The target is the NmrA-like domain-containing protein from Sphingobium chlorophenolicum.

Target sequence: MHGSVSNAGSFRTMEGWAAGRWEANYWESKEDAEAIVRDAGFPVYTILRPAFMMDNFAMPKAAGMFPDLAQGAIRTAIAPETPMVLIAAEDIARMACAAFAAPDAFAGRVIELAGDLLTLPEIARLLAMIKGKTIVCESRDADALIACGQHDGWVRMQIWMNIVNYPARPEEMMDWGIEPTSFADWARRHADMISG

Starting binder: MEFFEELPFKDLPKELREKIEKVAEKLEKVFDDDEDEDDDDEDFEIIFSLFRDKENGEVMLMISFGFGGDLVIILVYNLKDEDDE

Predicted structure:
Amino acid sequence: MHGSVSNAGSFRTMEGWAAGRWEANYWESKEDAEAIVRDAGFPVYTILRPAFMMDNFAMPKAAGMFPDLAQGAIRTAIAPETPMVLIAAEDIARMACAAFAAPDAFAGRVIELAGDLLTLPEIARLLAMIKGKTIVCESRDADALIACGQHDGWVRMQIWMNIVNYPARPEEMMDWGIEPTSFADWARRHADMISG
Amino acid sequence: MEFFEELPFKDLPKELREKIEKVAEKLEKVFDDDEDEDDDDEDFEIIFSLFRDKENGEVMLMISFGFGGDLVIILVYNLKDEDDE
């Protein structure tokens, strides 16, 4: 079965939810926003939920998401074995175009999007090779990251990735006829916008 | 291959334009109701983009909203681009 892997109700069953570990306003606001569109009386719609954007590694977003990349470091609370579930903005656009071209196939669906899976140490190694420079991945406690200027919400998402993570998987995108962009190919194309 | 062209909102019929504006107000209110002042400075963005299918003339709406590194996209189809039925 292809279709929704995550919907408005499923976040309530994720690990940590019952214990109040995750920011309820964040998840409930997304649910409320989807309901507003659903209740507006539009005839047909599709919801796309991209995973972690590859574009977060490029300027200007990287200044806030990976502020140490300019100095050759990725400092993170994401565990070295945690896969980053990655999607390129270009592939999101391709999926939107496919949906617009075939509304009957996409109507009423909620689709999670991913194009690649890599750990942060693997990402650092790839970026180092592409940039021709040393880039190291360094573990930090959540509190240390906040104290050094990372946003609290982003740090919470890092912890969430270790425990729950995005459900999207790259092979599912091929079911819709789109071959996903790998992180390596994305990074080569955007090398000039990646600090290091 | 691009089979779609982007449309300006001013070209939409008044009723459809007002419907989209009301949705936009409701969406902004959902994210503005965060009482924590620390969240006011996060990257929050709602983007509405309109497209016309060049082949059949259907109007479609893409609603993108997200903050930080997170994004949700809603694709809306079968919009009328005239006031009459």

Every structure and binding outcome here is a computed prediction, with nothing measured at the bench.

The first variant swaps the binder's L to M at position 61, V to L at 72 and N to F at 78, and predicted binding is about unchanged. All three strengthen or shift a contact: M61 and F78 settle against target F42, and L72 against target E34. Binder L79 loses F42, however, so the gains may be offset. The starting design remains the incumbent.

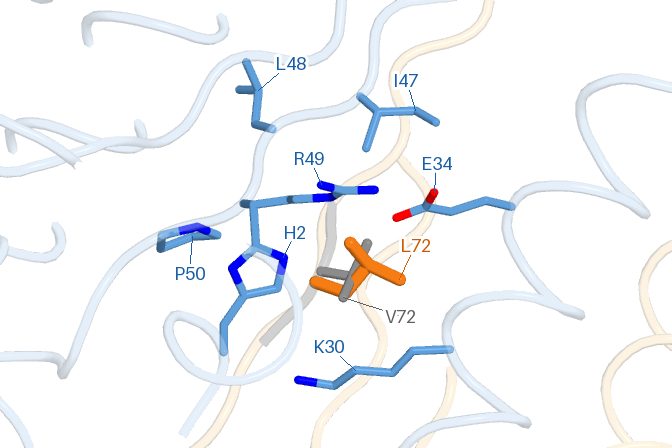
V to L at binder position 72 near target K30, E34 and I47, with the old side chain gray, the new one orange and target residues blue. Here and below, any dashes link polar atoms that lie close in one sampled model; only those that persist from model to model count as bonds in the text.

With L to E at position 61 and L to P at 75, predicted affinity falls. Binder L75 sits in a strand, hydrogen-bonding to the backbone of target T46 and packing against L48, A96 and F100. P75 trades all that for target V44, and the pose moves. Proline has no backbone NH for strand pairing, making it a likely culprit, though burying a charge at 61 could also hurt.

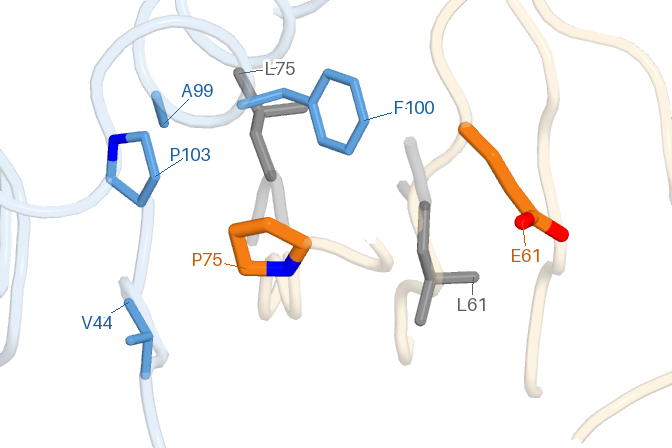
L to P at 75 and L to E at 61 near target V44 and F100, with the old binder overlaid on the new pose.

Think of K to N at position 19, I to V at 20 and L to M at 61 as a predicted downgrade. In the binder's helix, K19 lies against target F42 and hydrogen-bonds to the G41 backbone, while N19 bonds to target A40 and leaves the ring. V20 and M61 both touch F42, but the shorter helix side chains may cover it less well.

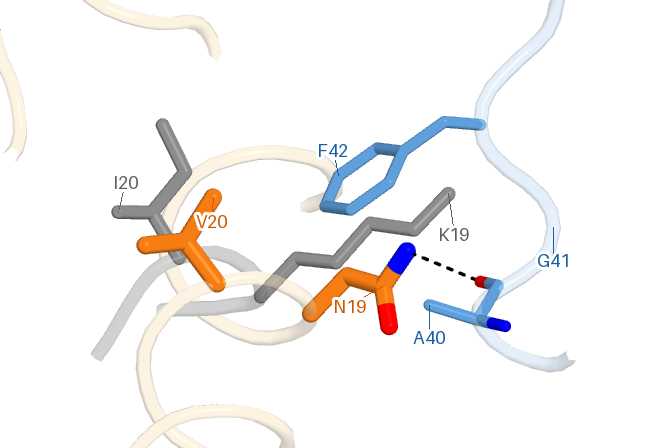
K to N at 19 and I to V at 20 beside target A40, G41 and F42.

Relative to the incumbent, L to I at position 27, M to I at 62 and V to T at 72 seem to favor complex formation in the model. The contacts hardly explain it. I27 keeps target A33 and I36, I62 has no consistent partner, and T72 only grazes the target. Elsewhere, binder K19 picks up target A40 and binder N78 picks up V44. All three swaps carry forward.

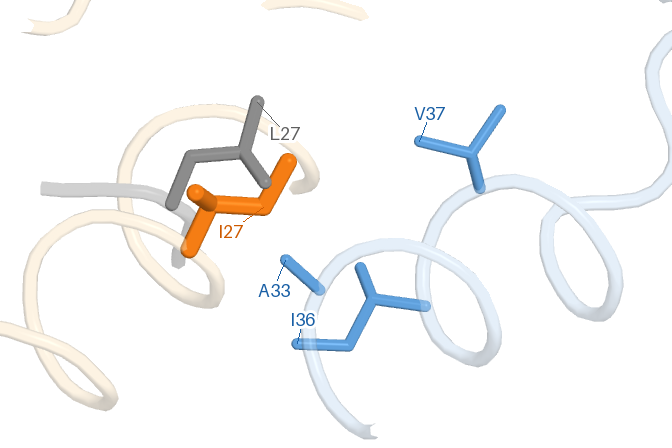
L to I at 27 facing target A33, I36 and V37.

Swapping D to E at position 34 and L to F at 75 is predicted to be roughly binding-neutral. The longer E34, in a binder loop, keeps target N25 and adds hydrogen bonds to S29 and the Y26 backbone. F75 preserves the backbone pairing with target T46 and the packing on L48 and A96, so that site apparently accepts another large hydrophobe. Neither swap is kept.

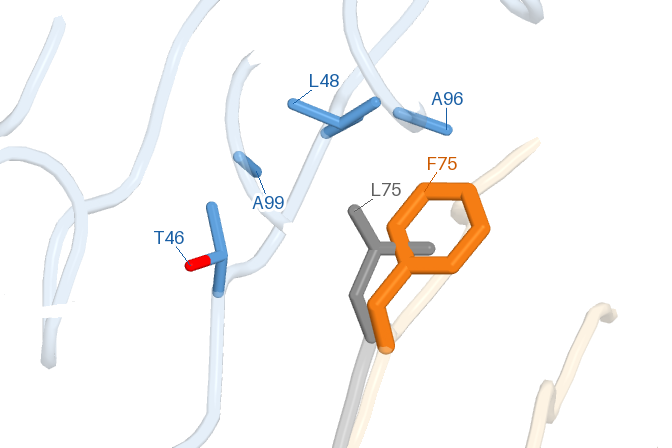
L to F at 75 among target T46, L48 and A96.

Applied to the incumbent, I to L at position 27 and E to I at 37 are predicted to benefit binding. Restoring L27 keeps the same partners, target A33 and I36. Binder E37 hydrogen-bonds to target N25 but sits close to the like-charged E23. I37 instead packs against target Y26, and neighboring binder D36 gains the N25 backbone. Trading repulsion for nonpolar contact is a plausible explanation, although the swaps aren't tested separately. This becomes the incumbent.

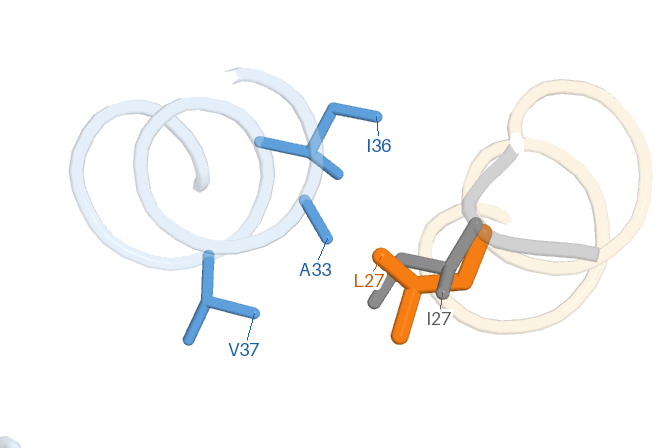
I to L at 27 beside target A33, I36 and V37.

Against the incumbent, D to S at position 34 and I to L at 74 are predicted to leave a poorer binder. S34 only brushes target N25 and S29, losing the aspartate's hydrogen bond. Binder I74 nestles among target E34, V37 and I47, whereas L74 contacts L48 instead. Isoleucine's beta branching suits a strand and may help hold this one in place.

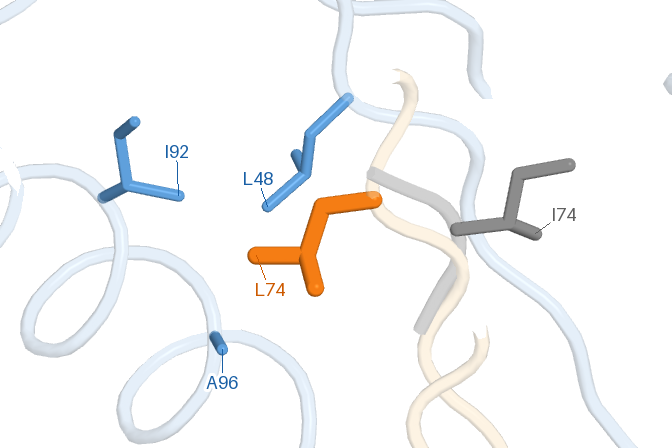
I to L at 74 near target L48, I92 and A96, with the old binder overlaid on the new pose.

With I to L at position 74 and L to A at 75, predicted affinity drops sharply. The pose changes: L74 now pairs with the backbone of target L48, while A75 gives up T46, L48, A96 and F100 for V37. It looks as though the strand slips out of register, perhaps because alanine is too small to anchor it.

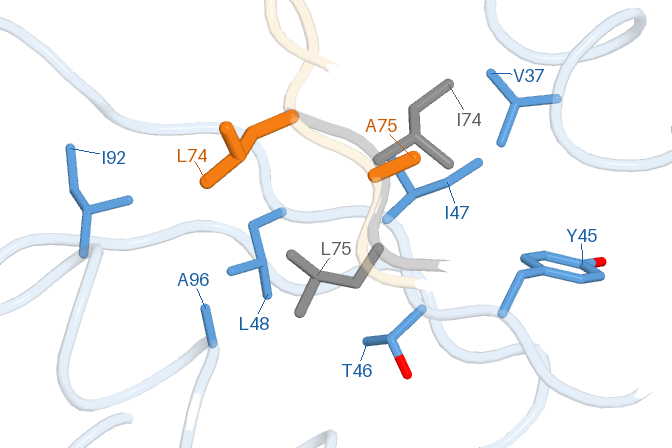
I to L at 74 and L to A at 75 near target V37, T46 and L48.

Consider G to Y at position 66 with I to L at 74 a downgrade in predicted binding. The loop glycine just skims target Y26, and the tyrosine finds no lasting contact. In a shifted pose, L74 again abandons target E34, V37 and I47, this time for L48 and I92. That repeated displacement casts suspicion on leucine here, though it never appears alone.

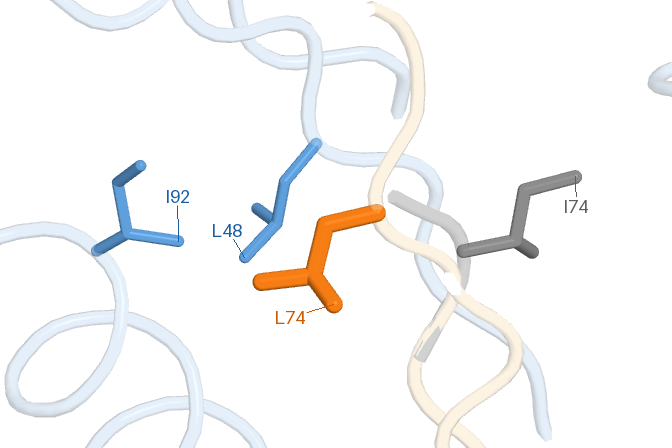
I to L at 74 near target L48 and I92, with the old binder overlaid on the new pose.

Swapping F to I at position 65 and G to M at 68 appears to disfavor the modelled complex. Binder F65 rests on target K30 and A33, but the smaller I65 scarcely reaches A33. M68 gains target Y26 while losing the glycine's backbone hydrogen bond to target K61. Either the missing ring or a less flexible loop could be responsible.

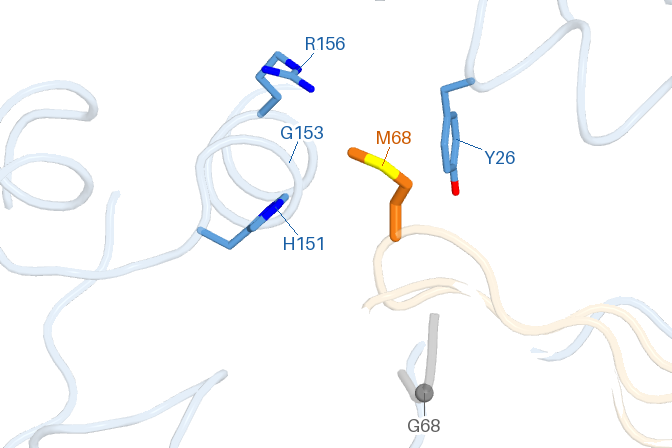
G to M at 68 near target Y26 and H151, with the old binder overlaid on the new pose.

The pair K to L at position 26 and I to N at 74 is a large predicted loss. Binder L26 still packs on target I36, as the lysine does. N74 retains target V37 but loses E34 and I47, and further along the strand binder Y77 loses its hydrogen bond to target T46. A polar amide probably fits this largely greasy site badly.

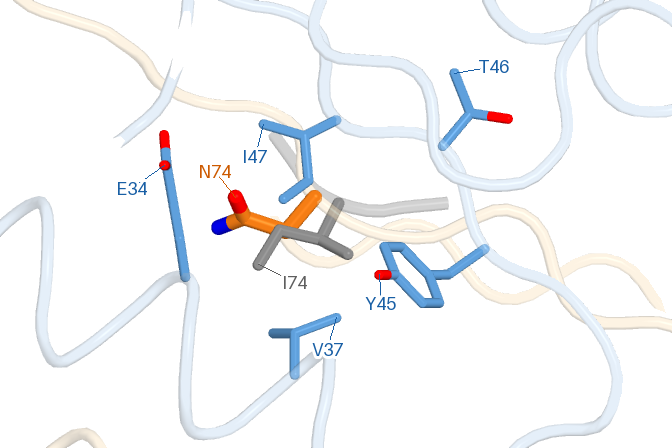
I to N at 74 among target E34, V37 and I47.

Changing D to L at position 34 and F to Y at 67 is predicted to be detrimental. L34 touches target N25 and Y26 but cannot keep the side-chain hydrogen bond to S29. Y67 stays on target Y26, adding a backbone hydrogen bond and contact with W22 and G153. Binder D36 meanwhile lets go of target E23 and N25, so disruption of the polar loop may outweigh the extra packing.

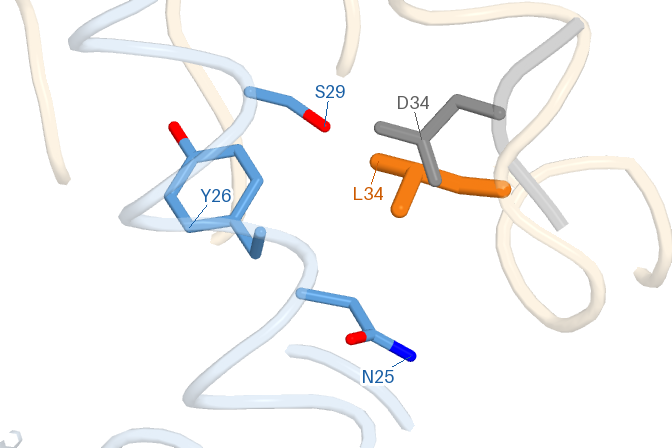
D to L at 34 beside target N25, Y26 and S29.

Compared with the incumbent, I to M at position 20 and I to L at 63 are predicted to make a weaker binder. M20 still meets target F42, but L63, in a binder strand, largely withdraws from target V37. Even conservative swaps can matter, presumably because these sites depend on shape as well as hydrophobicity.

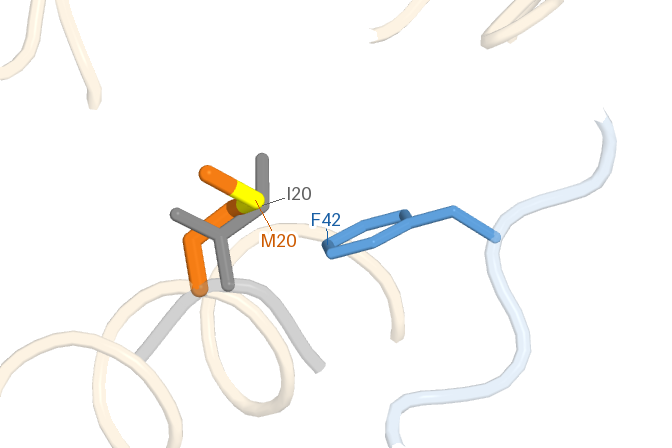
I to M at 20 next to target F42.

With D to A at position 38, M to N at 60 and F to L at 67, computed affinity declines. The direct contacts say little about why: position 38 has no stable partner either way, N60 still touches target F100, and L67 keeps target Y26 and adds a backbone hydrogen bond. Binder F44 does lose Y26, and binder D36 sits near the like-charged target E23, which may contribute.

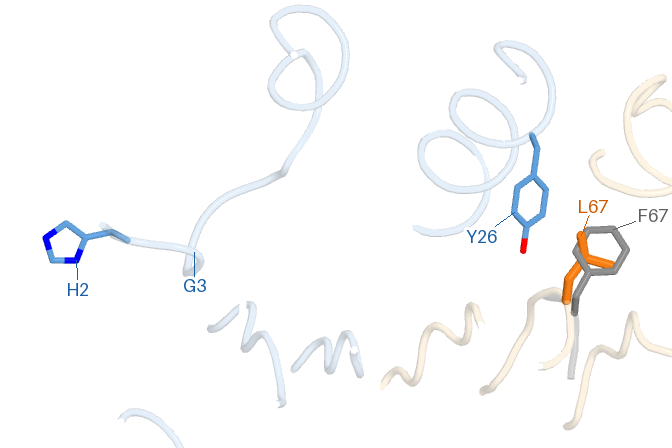
F to L at 67 near target H2, G3 and Y26.

Think of F to M at position 44 and V to E at 76 as a major predicted downgrade. Binder F44 packs on target Y26, whereas M44 makes no dependable contact. E76 leaves the valine's partner, target F42, for V44. Losing ring packing and putting a charge in a hydrophobic patch are both likely costs.

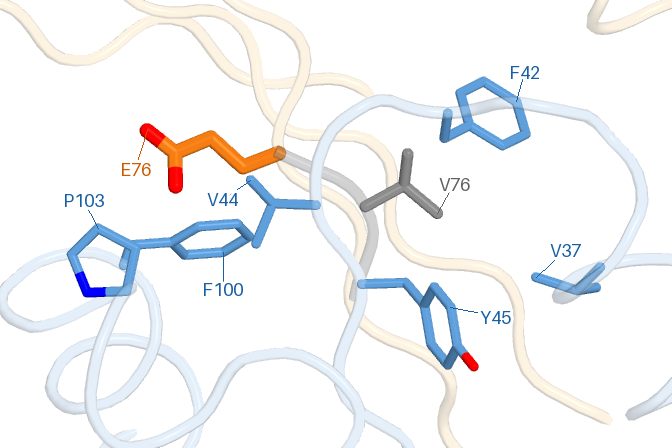
V to E at 76 near target V37, F42 and V44.

The best design overall is the incumbent from the sixth variant, predicted to bind far better than the start and with a confidently modelled interface. Its net swaps are E to I at position 37, M to I at 62 and V to T at 72.

Final binder: MEFFEELPFKDLPKELREKIEKVAEKLEKVFDDDEDIDDDDEDFEIIFSLFRDKENGEVMLIISFGFGGDLTIILVYNLKDEDDE

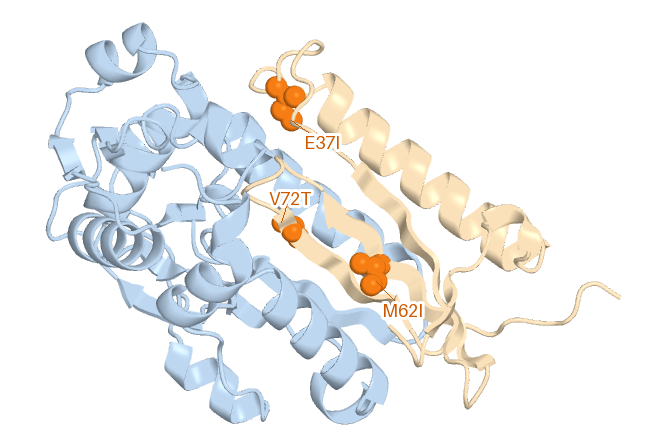
The whole final complex, with the target pale blue, the binder pale orange and side chains that differ from the start as orange spheres.

For this target, the predictions favor a binder strand whose residues 73, 75 and 77 pair with the backbone of target L48, T46 and V44. That strand does best with isoleucine at 74, a large hydrophobe (L or F) at 75 and valine at 76, while Y77 stays against target A99, F100 and P103. Around it, the favored design covers target F42 with K19, I20 and V23, and meets the target's helix with L27, F31, I63 and F65. Target Y26 takes nonpolar packing from binder I37, F44 and F67, while target N25 and S29 seem to suit hydrogen-bonding acids at binder 34 and 36.

Since the swaps come in groups, individual preferences are inferences. On that basis, avoid proline or alanine at binder 75, leucine or asparagine at 74, a charge at 76, an acid at 37 near target E23, and smaller replacements for the binder's interface phenylalanines.